# Substitutions in a minibinder directed at HypA

The target was the hydrogenase maturation factor HypA from Bacteroidota. Its site comprised a C-terminal strand, the neighbouring N-terminal helix and several loops. Both the structures and the consequences of each substitution came from computational prediction, not measurement.

Target sequence: MHELSIAVNIVSELDQIVRKENAVKVVSFTLKIGTLSGIVPEALDFALESAVKETLCEGSTWKIEKEEAMGKCSVCFHEFPMEEIYSPCPVCGAFNPEIIAGQGLKIVSVEIEE

Starting binder, 90 residues: GRRRRLDLDNLEVPIGAPDRLIILEVYDPDGNTVIRIIYFDRGGRFVTVEVSLSYFQRLRRDRGLFRRLIDFMEELLRESDDDISIRIDQ

Co-folded model of the target and the binder:
Amino acid sequence: MHELSIAVNIVSELDQIVRKENAVKVVSFTLKIGTLSGIVPEALDFALESAVKETLCEGSTWKIEKEEAMGKCSVCFHEFPMEEIYSPCPVCGAFNPEIIAGQGLKIVSVEIEE
Amino acid sequence: GRRRRLDLDNLEVPIGAPDRLIILEVYDPDGNTVIRIIYFDRGGRFVTVEVSLSYFQRLRRDRGLFRRLIDFMEELLRESDDDISIRIDQ
Repeated sequence: MHELSIAVNIVSELDQIVRKENAVKVVSFTLKIGTLSGIVPEALDFALESAVKETLCEGSTWKIEKEEAMGKCSVCFHEFPMEEIYSPCPVCGAFNPEIIAGQGLKIVSVEIEE
Repeated sequence: GRRRRLDLDNLEVPIGAPDRLIILEVYDPDGNTVIRIIYFDRGGRFVTVEVSLSYFQRLRRDRGLFRRLIDFMEELLRESDDDISIRIDQ
């Protein structure tokens, strides 16, 4: 995975929103990254500085928030926070939980200028 | 112009397949239990390490050792274009 490619995807989503809203630019936006996404926030910040140039996001500011990862036991269905991809269920010890949160990247909000 | 904030209801951005780990009990030709640990990277490539049951019980008790095994599997994927399978006997 490459943080620049992710940054390009973020900017593309935001550009589409600006156009749909008939706005002229993005002022700011808030991202949320899962703690098990594999994304390094500092690398994403750096990639975004590049990706916004010559787009409707140029000159914008952003915040990156973290989302705790959550697993759901495949045996007893208990839901639990996960710090590592190999975490067993704390109730029954089973492995291979379904990871139900914290592996993705989301755009929470955007501020646009009309 | 005017400024306004849009709540995007946590709009998902594609970042590729997540890393994941699969742990399976399997049996060798002699009927002994072997633990197959499969690590998948974001590109869908994978490495398989098979360990004895006793070695796996050590991994369960020693998270540092387990982390080092995962780091080893990640490095194997980085260094190879092919899927890799390794057995670790105690």

The binder's N-terminal segment ran along target residues Leu105 to Glu114, forming backbone hydrogen bonds, while its second strand and helices met target Ile85, Tyr86 and Phe95. Each mutant was compared with the parent sequence, meaning the best design up to that point.

## Arginine for Glu12, isoleucine for Leu21

With arginine in place of Glu12 and isoleucine in place of Leu21, predicted binding held steady. Arg12 still lay against target Lys106, despite their like charges, and Ile21 kept the hydrophobic contacts with target Ile85 and Tyr86. Neither substitution was retained.

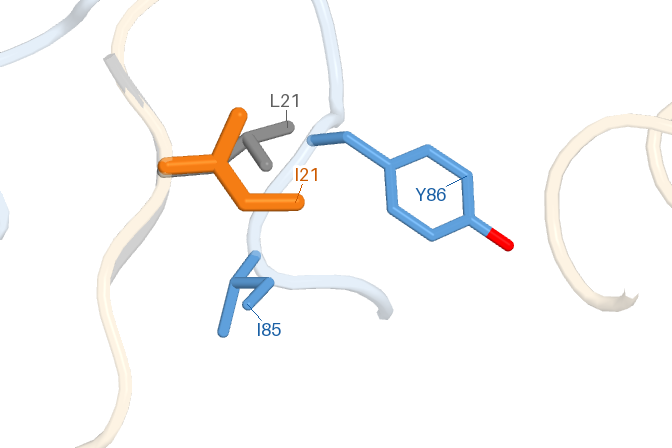
Isoleucine (orange) in place of binder Leu21 (gray), beside target Ile85 and Tyr86 (blue). Only one of the repeated predictions is pictured each time, with dashes for its possible hydrogen bonds; only those that persist from model to model count as bonds in the text.

## Isoleucine for Val13

Substituting isoleucine in place of Val13 was neutral with respect to predicted affinity. The longer side chain preserved packing against target Ile10, Leu105 and Ile107 and also reached target Glu13. The added contact brought no evident benefit, and the parent sequence stood.

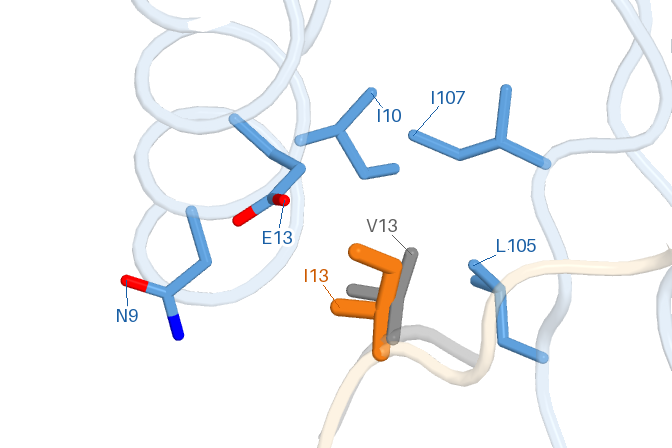
Isoleucine in place of binder Val13, among target Ile10, Glu13, Leu105 and Ile107.

## Isoleucine for Arg2

Following the introduction of isoleucine in place of Arg2, the mutant was expected to bind as tightly as the parent sequence. A salt bridge to target Glu114 disappeared, but the backbone hydrogen bond survived, suggesting that the charge was dispensable. The substitution was not kept.

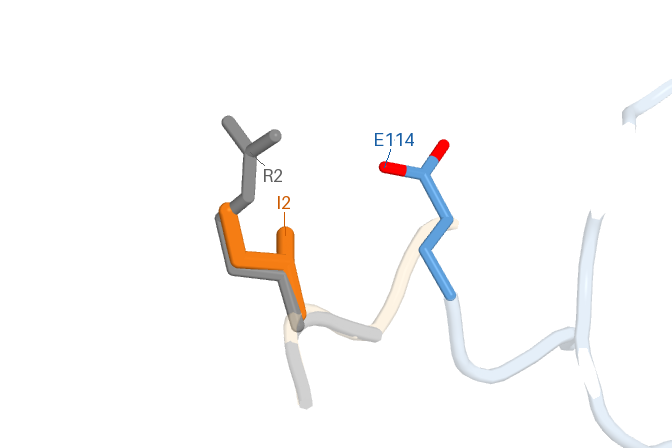
Isoleucine in place of binder Arg2, next to target Glu114.

## Isoleucine for Val13, methionine for Phe66

According to the model, isoleucine in place of Val13 with methionine in place of Phe66 probably boosted affinity. Ile13 again reached target Glu13, and Met66, in the second helix, took over the contact with target Tyr86. Binder Ile23 now also touched that tyrosine, and binder Arg63 gained a salt bridge to target Glu84.

Because Ile13 alone had been neutral, the gain presumably came from methionine or from the combination. A flexible side chain may have let neighbouring residues settle around the target loop more easily than a rigid ring did. This mutant became the parent sequence.

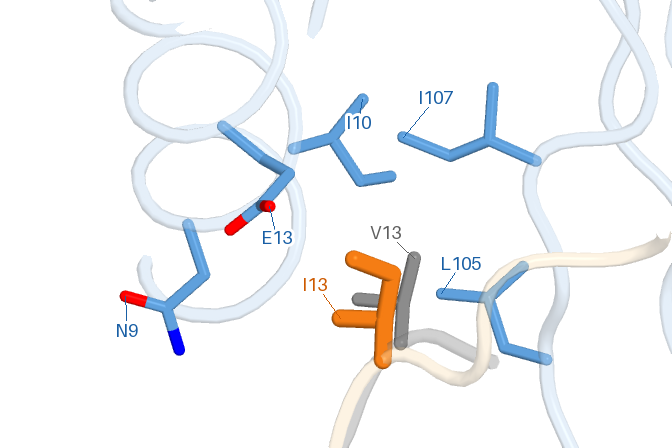
Isoleucine in place of binder Val13, with target Asn9, Ile10, Glu13, Leu105 and Ile107.

## Isoleucine for Leu6

The prediction suggested that isoleucine in place of Leu6 left binding unchanged. Both isomers rested against target Glu21, Val110 and Ile112 and hydrogen-bonded to the Val110 backbone, so the position of the branch apparently mattered little. Leucine stayed.

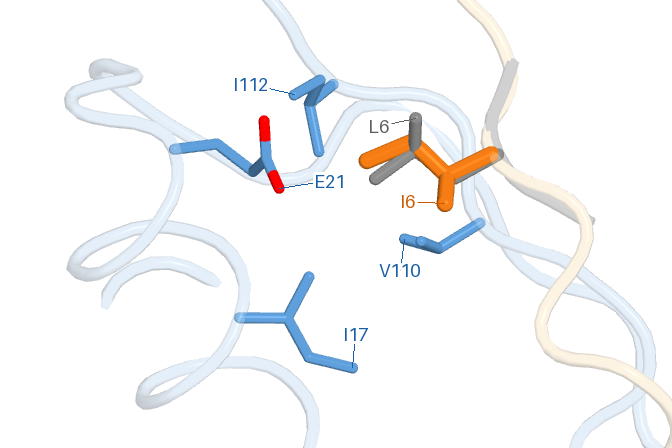
Isoleucine in place of binder Leu6, near target Glu21, Val110 and Ile112.

## Phenylalanine for Leu21

With phenylalanine in place of Leu21, predicted binding weakened. This second-strand position still contacted target Ile85 and Tyr86, so the contacts alone did not explain the loss. The larger, flat ring may have fitted less comfortably than an aliphatic group, and it was discarded.

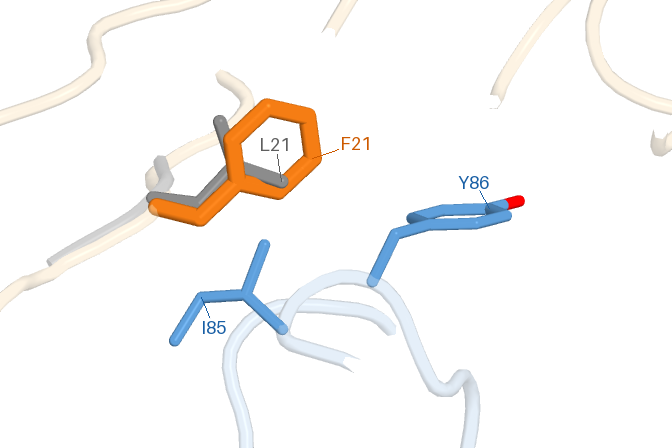
Phenylalanine in place of binder Leu21, beside target Ile85 and Tyr86.

## Asparagine for Phe56

Substituting asparagine in place of Phe56 greatly reduced predicted affinity. The phenylalanine, in the first helix, had lain against target Phe95, an aromatic pairing that a small polar amide would reproduce poorly. The mutant could not be placed reliably on the target, so this explanation remained tentative. Phe56 was retained.

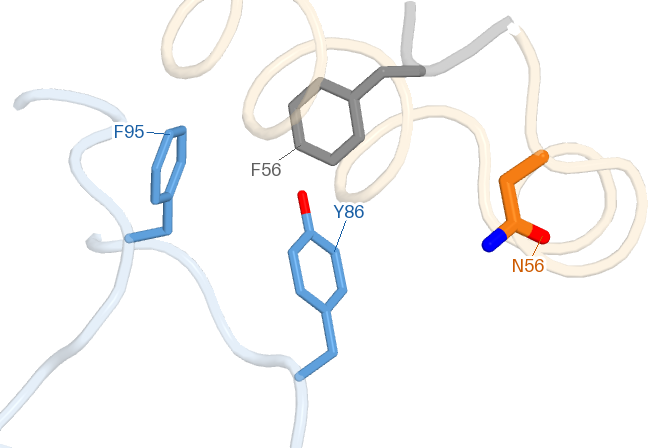
Asparagine in place of binder Phe56, overlaid on the parent's pose near target Tyr86 and Phe95.

## Arginine for Asp19

Once arginine stood in place of Asp19, the mutant was expected to bind more tightly. This loop residue kept its backbone hydrogen bond to target Gln103, and now also hydrogen-bonded to the backbone of target Leu36 and touched Gly38. Arginine's length and hydrogen-bond donors probably let it engage a loop beyond aspartate's reach. The substitution joined the parent sequence.

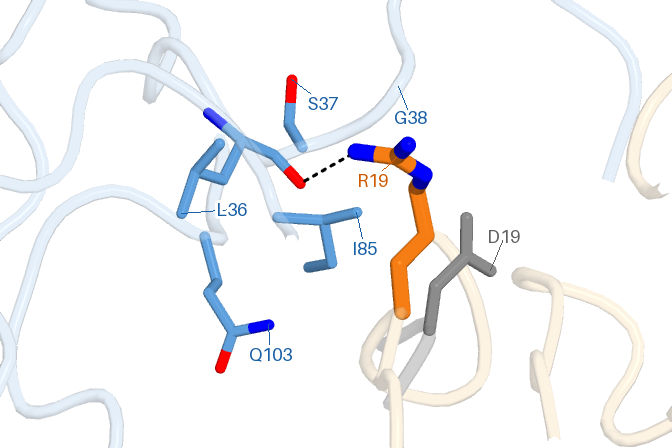
Arginine in place of binder Asp19, with target Leu36, Ser37, Gly38 and Gln103.

## Arginine for Leu21

In the model, arginine in place of Leu21 appeared to lower affinity sharply. Packing against target Ile85 and Tyr86 gave way to glancing contact with Ile85 and Gln103, and binder Arg19 lost its hold on the target. A charged group seemed poorly suited to this hydrophobic patch, and the mutant was discarded.

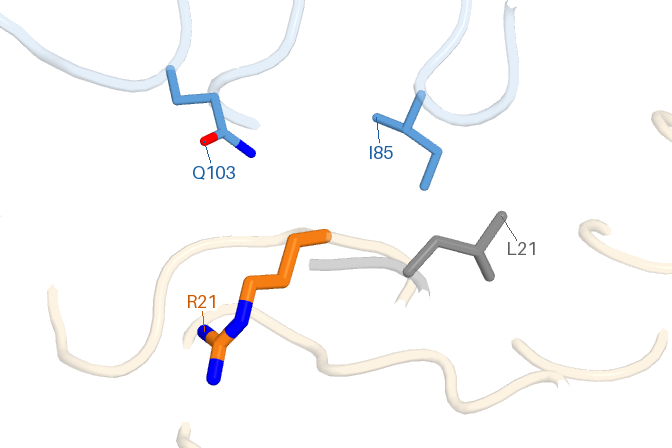
Arginine in place of binder Leu21, near target Ile85 and Gln103, with the parent overlaid on the new pose.

## Aspartate for Asn10

The likeliest reading was that aspartate in place of Asn10 left computed binding unchanged. The carboxylate added a salt bridge to target Lys32, and contact with target Lys106 persisted. The cost of stripping water from the charges may have offset their attraction. Asparagine stayed.

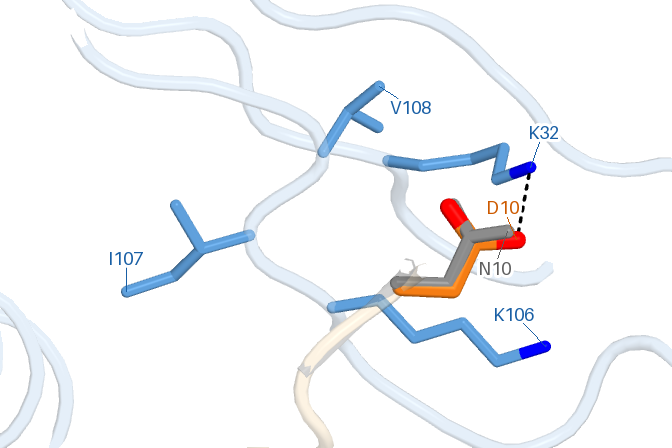
Aspartate in place of binder Asn10, near target Lys32 and Lys106.

## Isoleucine for Leu6, tyrosine for Arg42

With isoleucine in place of Leu6 and tyrosine in place of Arg42, modelled binding weakened. Ile6 kept leucine's contacts. Arg42 had hydrogen-bonded to the target backbone at Met1 and Gly38, whereas tyrosine engaged Ser37 and Gly38, and binder Arg19 lost its contacts with that loop. Since Ile6 had earlier been neutral, tyrosine was the likelier cause. Neither was kept.

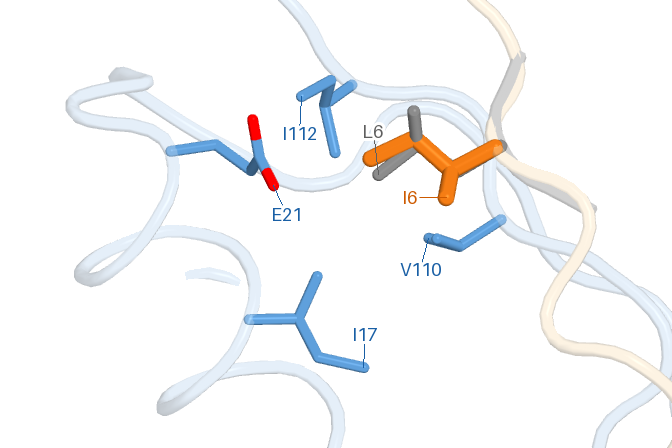
Isoleucine in place of binder Leu6, among target Ile17, Glu21, Val110 and Ile112.

## Serine for Ile23 and Phe56

Substituting serine in place of both Ile23 and Phe56 greatly reduced predicted affinity. Both original side chains had touched target Phe95, and Ile23 had also met target Tyr86 and Asn96. Neither serine held a stable contact. Lost hydrophobic packing was a plausible cause, although the two effects could not be separated. The parent sequence stood.

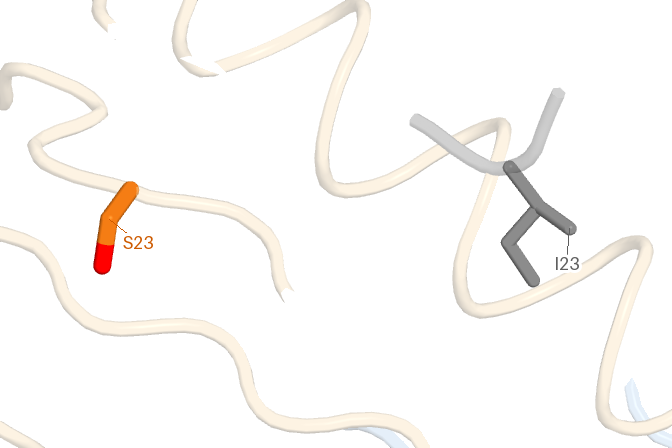
Serine in place of binder Ile23, with the parent overlaid on the new pose and no target residue near enough to show.

## Threonine for Arg5

After threonine was put in place of Arg5, the mutant was expected to bind as tightly as the parent sequence. A hydrogen bond to target Ser109 and a salt bridge to target Glu111 were lost, and threonine only grazed that strand. Those bonds apparently contributed little, but the substitution was not adopted.

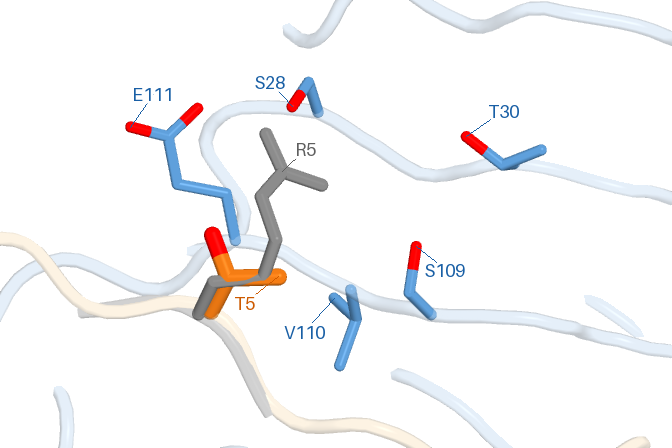
Threonine in place of binder Arg5, opposite target Ser109, Val110 and Glu111.

## Isoleucine for Arg2, revisited

According to the model, isoleucine in place of Arg2 probably did not alter affinity in the updated parent sequence either. Again the salt bridge to target Glu114 vanished while the backbone hydrogen bond remained. Arginine stayed.

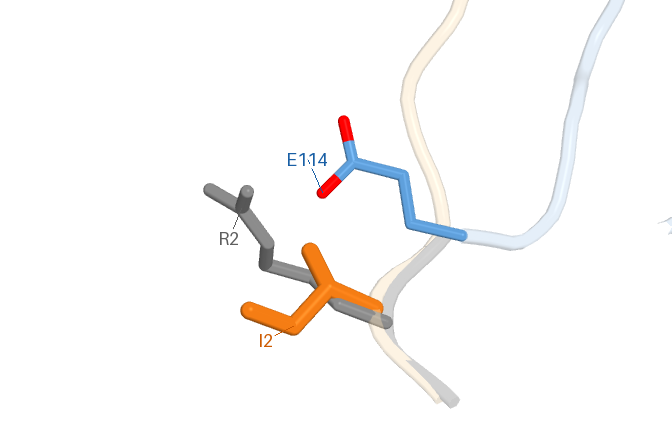
Isoleucine in place of binder Arg2, beside target Glu114.

## Tyrosine for Arg42

The prediction suggested that tyrosine in place of Arg42, now on its own, weakened binding. Hydrogen bonds to the target backbone at Met1 and Gly38 were exchanged for packing against target His2. In neither mutant had tyrosine linked the target's N-terminus to the Gly38 loop, a role that seemed to suit arginine's several donors. Arg42 was retained.

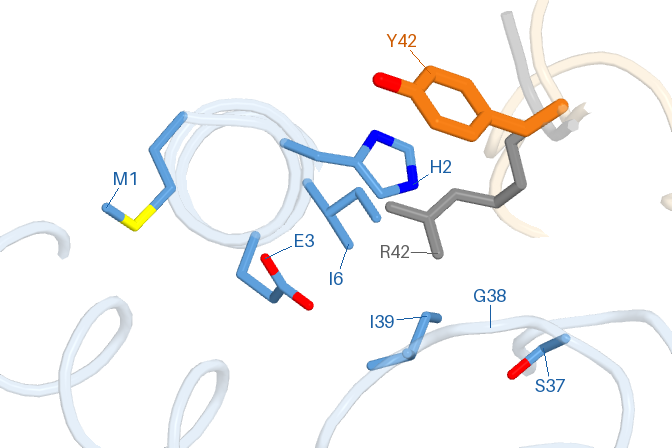
Tyrosine in place of binder Arg42, near target Met1, His2, Ser37 and Gly38.

## Asparagine for Arg5, methionine for Leu11

With asparagine in place of Arg5 and methionine in place of Leu11, predicted binding held steady. Asn5 touched target Glu111 without a salt bridge. Met11 shifted its packing from target Glu13 to Ile107 and preserved the backbone hydrogen bond to the latter, which may have mattered more. Neither was carried forward.

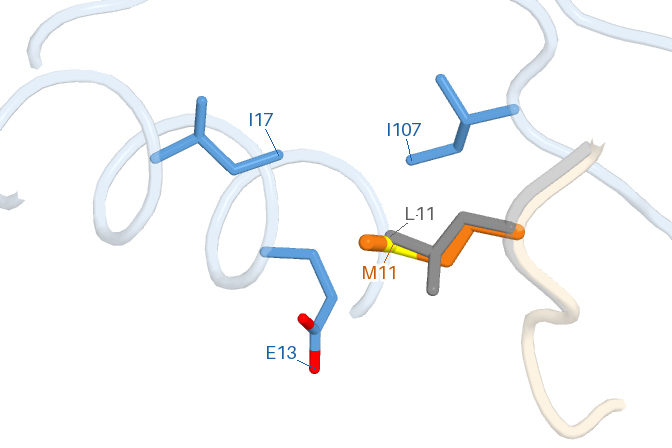
Methionine in place of binder Leu11, with target Glu13, Ile17 and Ile107.

## Alanine for Glu12, lysine for Arg67

Substituting alanine in place of Glu12 and lysine in place of Arg67 was neutral for computed affinity. Alanine scarcely reached target Lys106, and lysine did not maintain arginine's salt bridge to target Glu84. Neither interaction appeared essential, and the parent sequence stood.

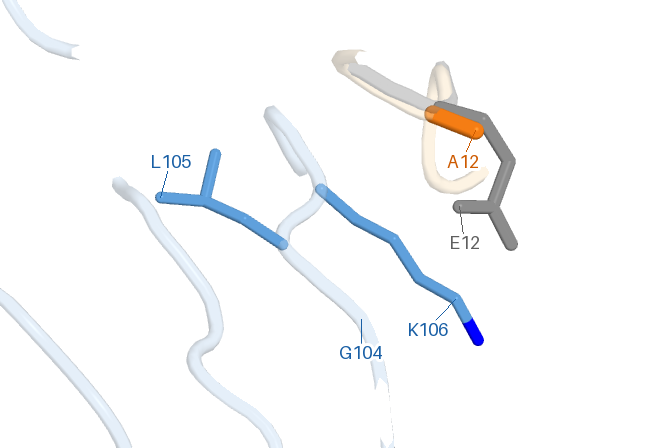
Alanine in place of binder Glu12, near target Gly104, Leu105 and Lys106.

## Glutamine for Leu8

Following the introduction of glutamine in place of Leu8, the mutant was expected to bind as tightly as before. Packing against target Ile17, Ser109 and Val110 was lost, but contact with target Ile107 and the backbone hydrogen bond to Val108 remained. Backbone pairing may have sufficed here. Leucine stayed.

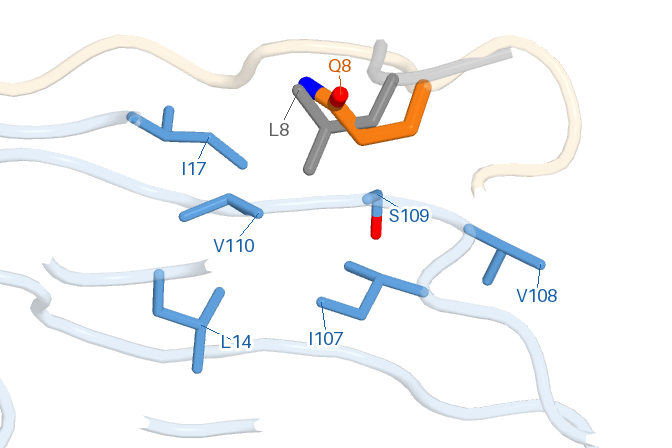
Glutamine in place of binder Leu8, among target Ile17, Ile107, Val108 and Val110.

## Leucine for Ile22

In the model, leucine in place of Ile22 probably did not alter affinity. Unlike its neighbours in the strand, this residue lay at the margin of the interface, and either isomer only brushed target Asn96. The substitution was not kept.

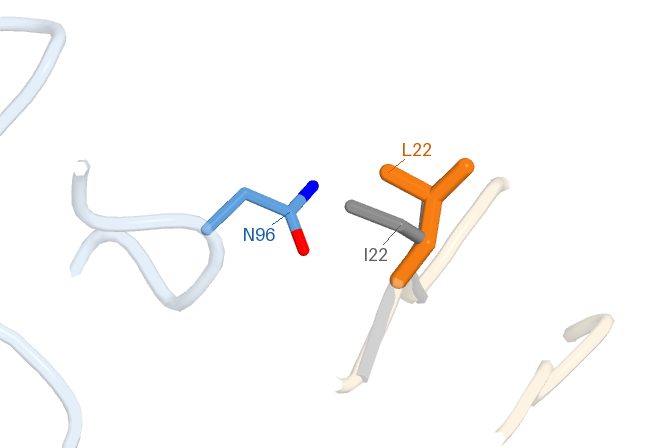
Leucine in place of binder Ile22, near target Asn96.

## The resulting design

The best design carried isoleucine in place of Val13, arginine in place of Asp19 and methionine in place of Phe66. Its predicted binding was far better than that of the starting binder, and its interface was modelled with confidence.

Final sequence: GRRRRLDLDNLEIPIGAPRRLIILEVYDPDGNTVIRIIYFDRGGRFVTVEVSLSYFQRLRRDRGLMRRLIDFMEELLRESDDDISIRIDQ

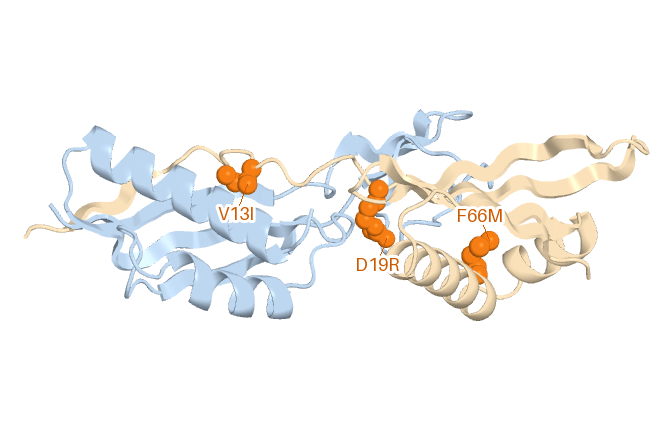
The final complex, with the target in pale blue, the binder in pale orange and the substituted side chains as orange spheres.

## What HypA asked of a binder

The predictions favored hydrophobic side chains against target Ile85, Tyr86 and Phe95. On the binder, this meant leucine or isoleucine at position 21, phenylalanine at 56 and probably isoleucine at 23, which was never varied alone. Methionine at 66 was favored in the company of isoleucine at 13. Arginines at binder positions 19 and 42 were also preferred, apparently because they could donate hydrogen bonds to the target backbone at Leu36, Gly38 and Met1.

Along the target's C-terminal strand, the binder's backbone pairing persisted through varied side chains, and adding or removing individual salt bridges made little predicted difference. The substitutions to avoid lay elsewhere in the binder: an aromatic ring or positive charge at 21, a small polar residue at 56, alone or with another at 23, and tyrosine at 42.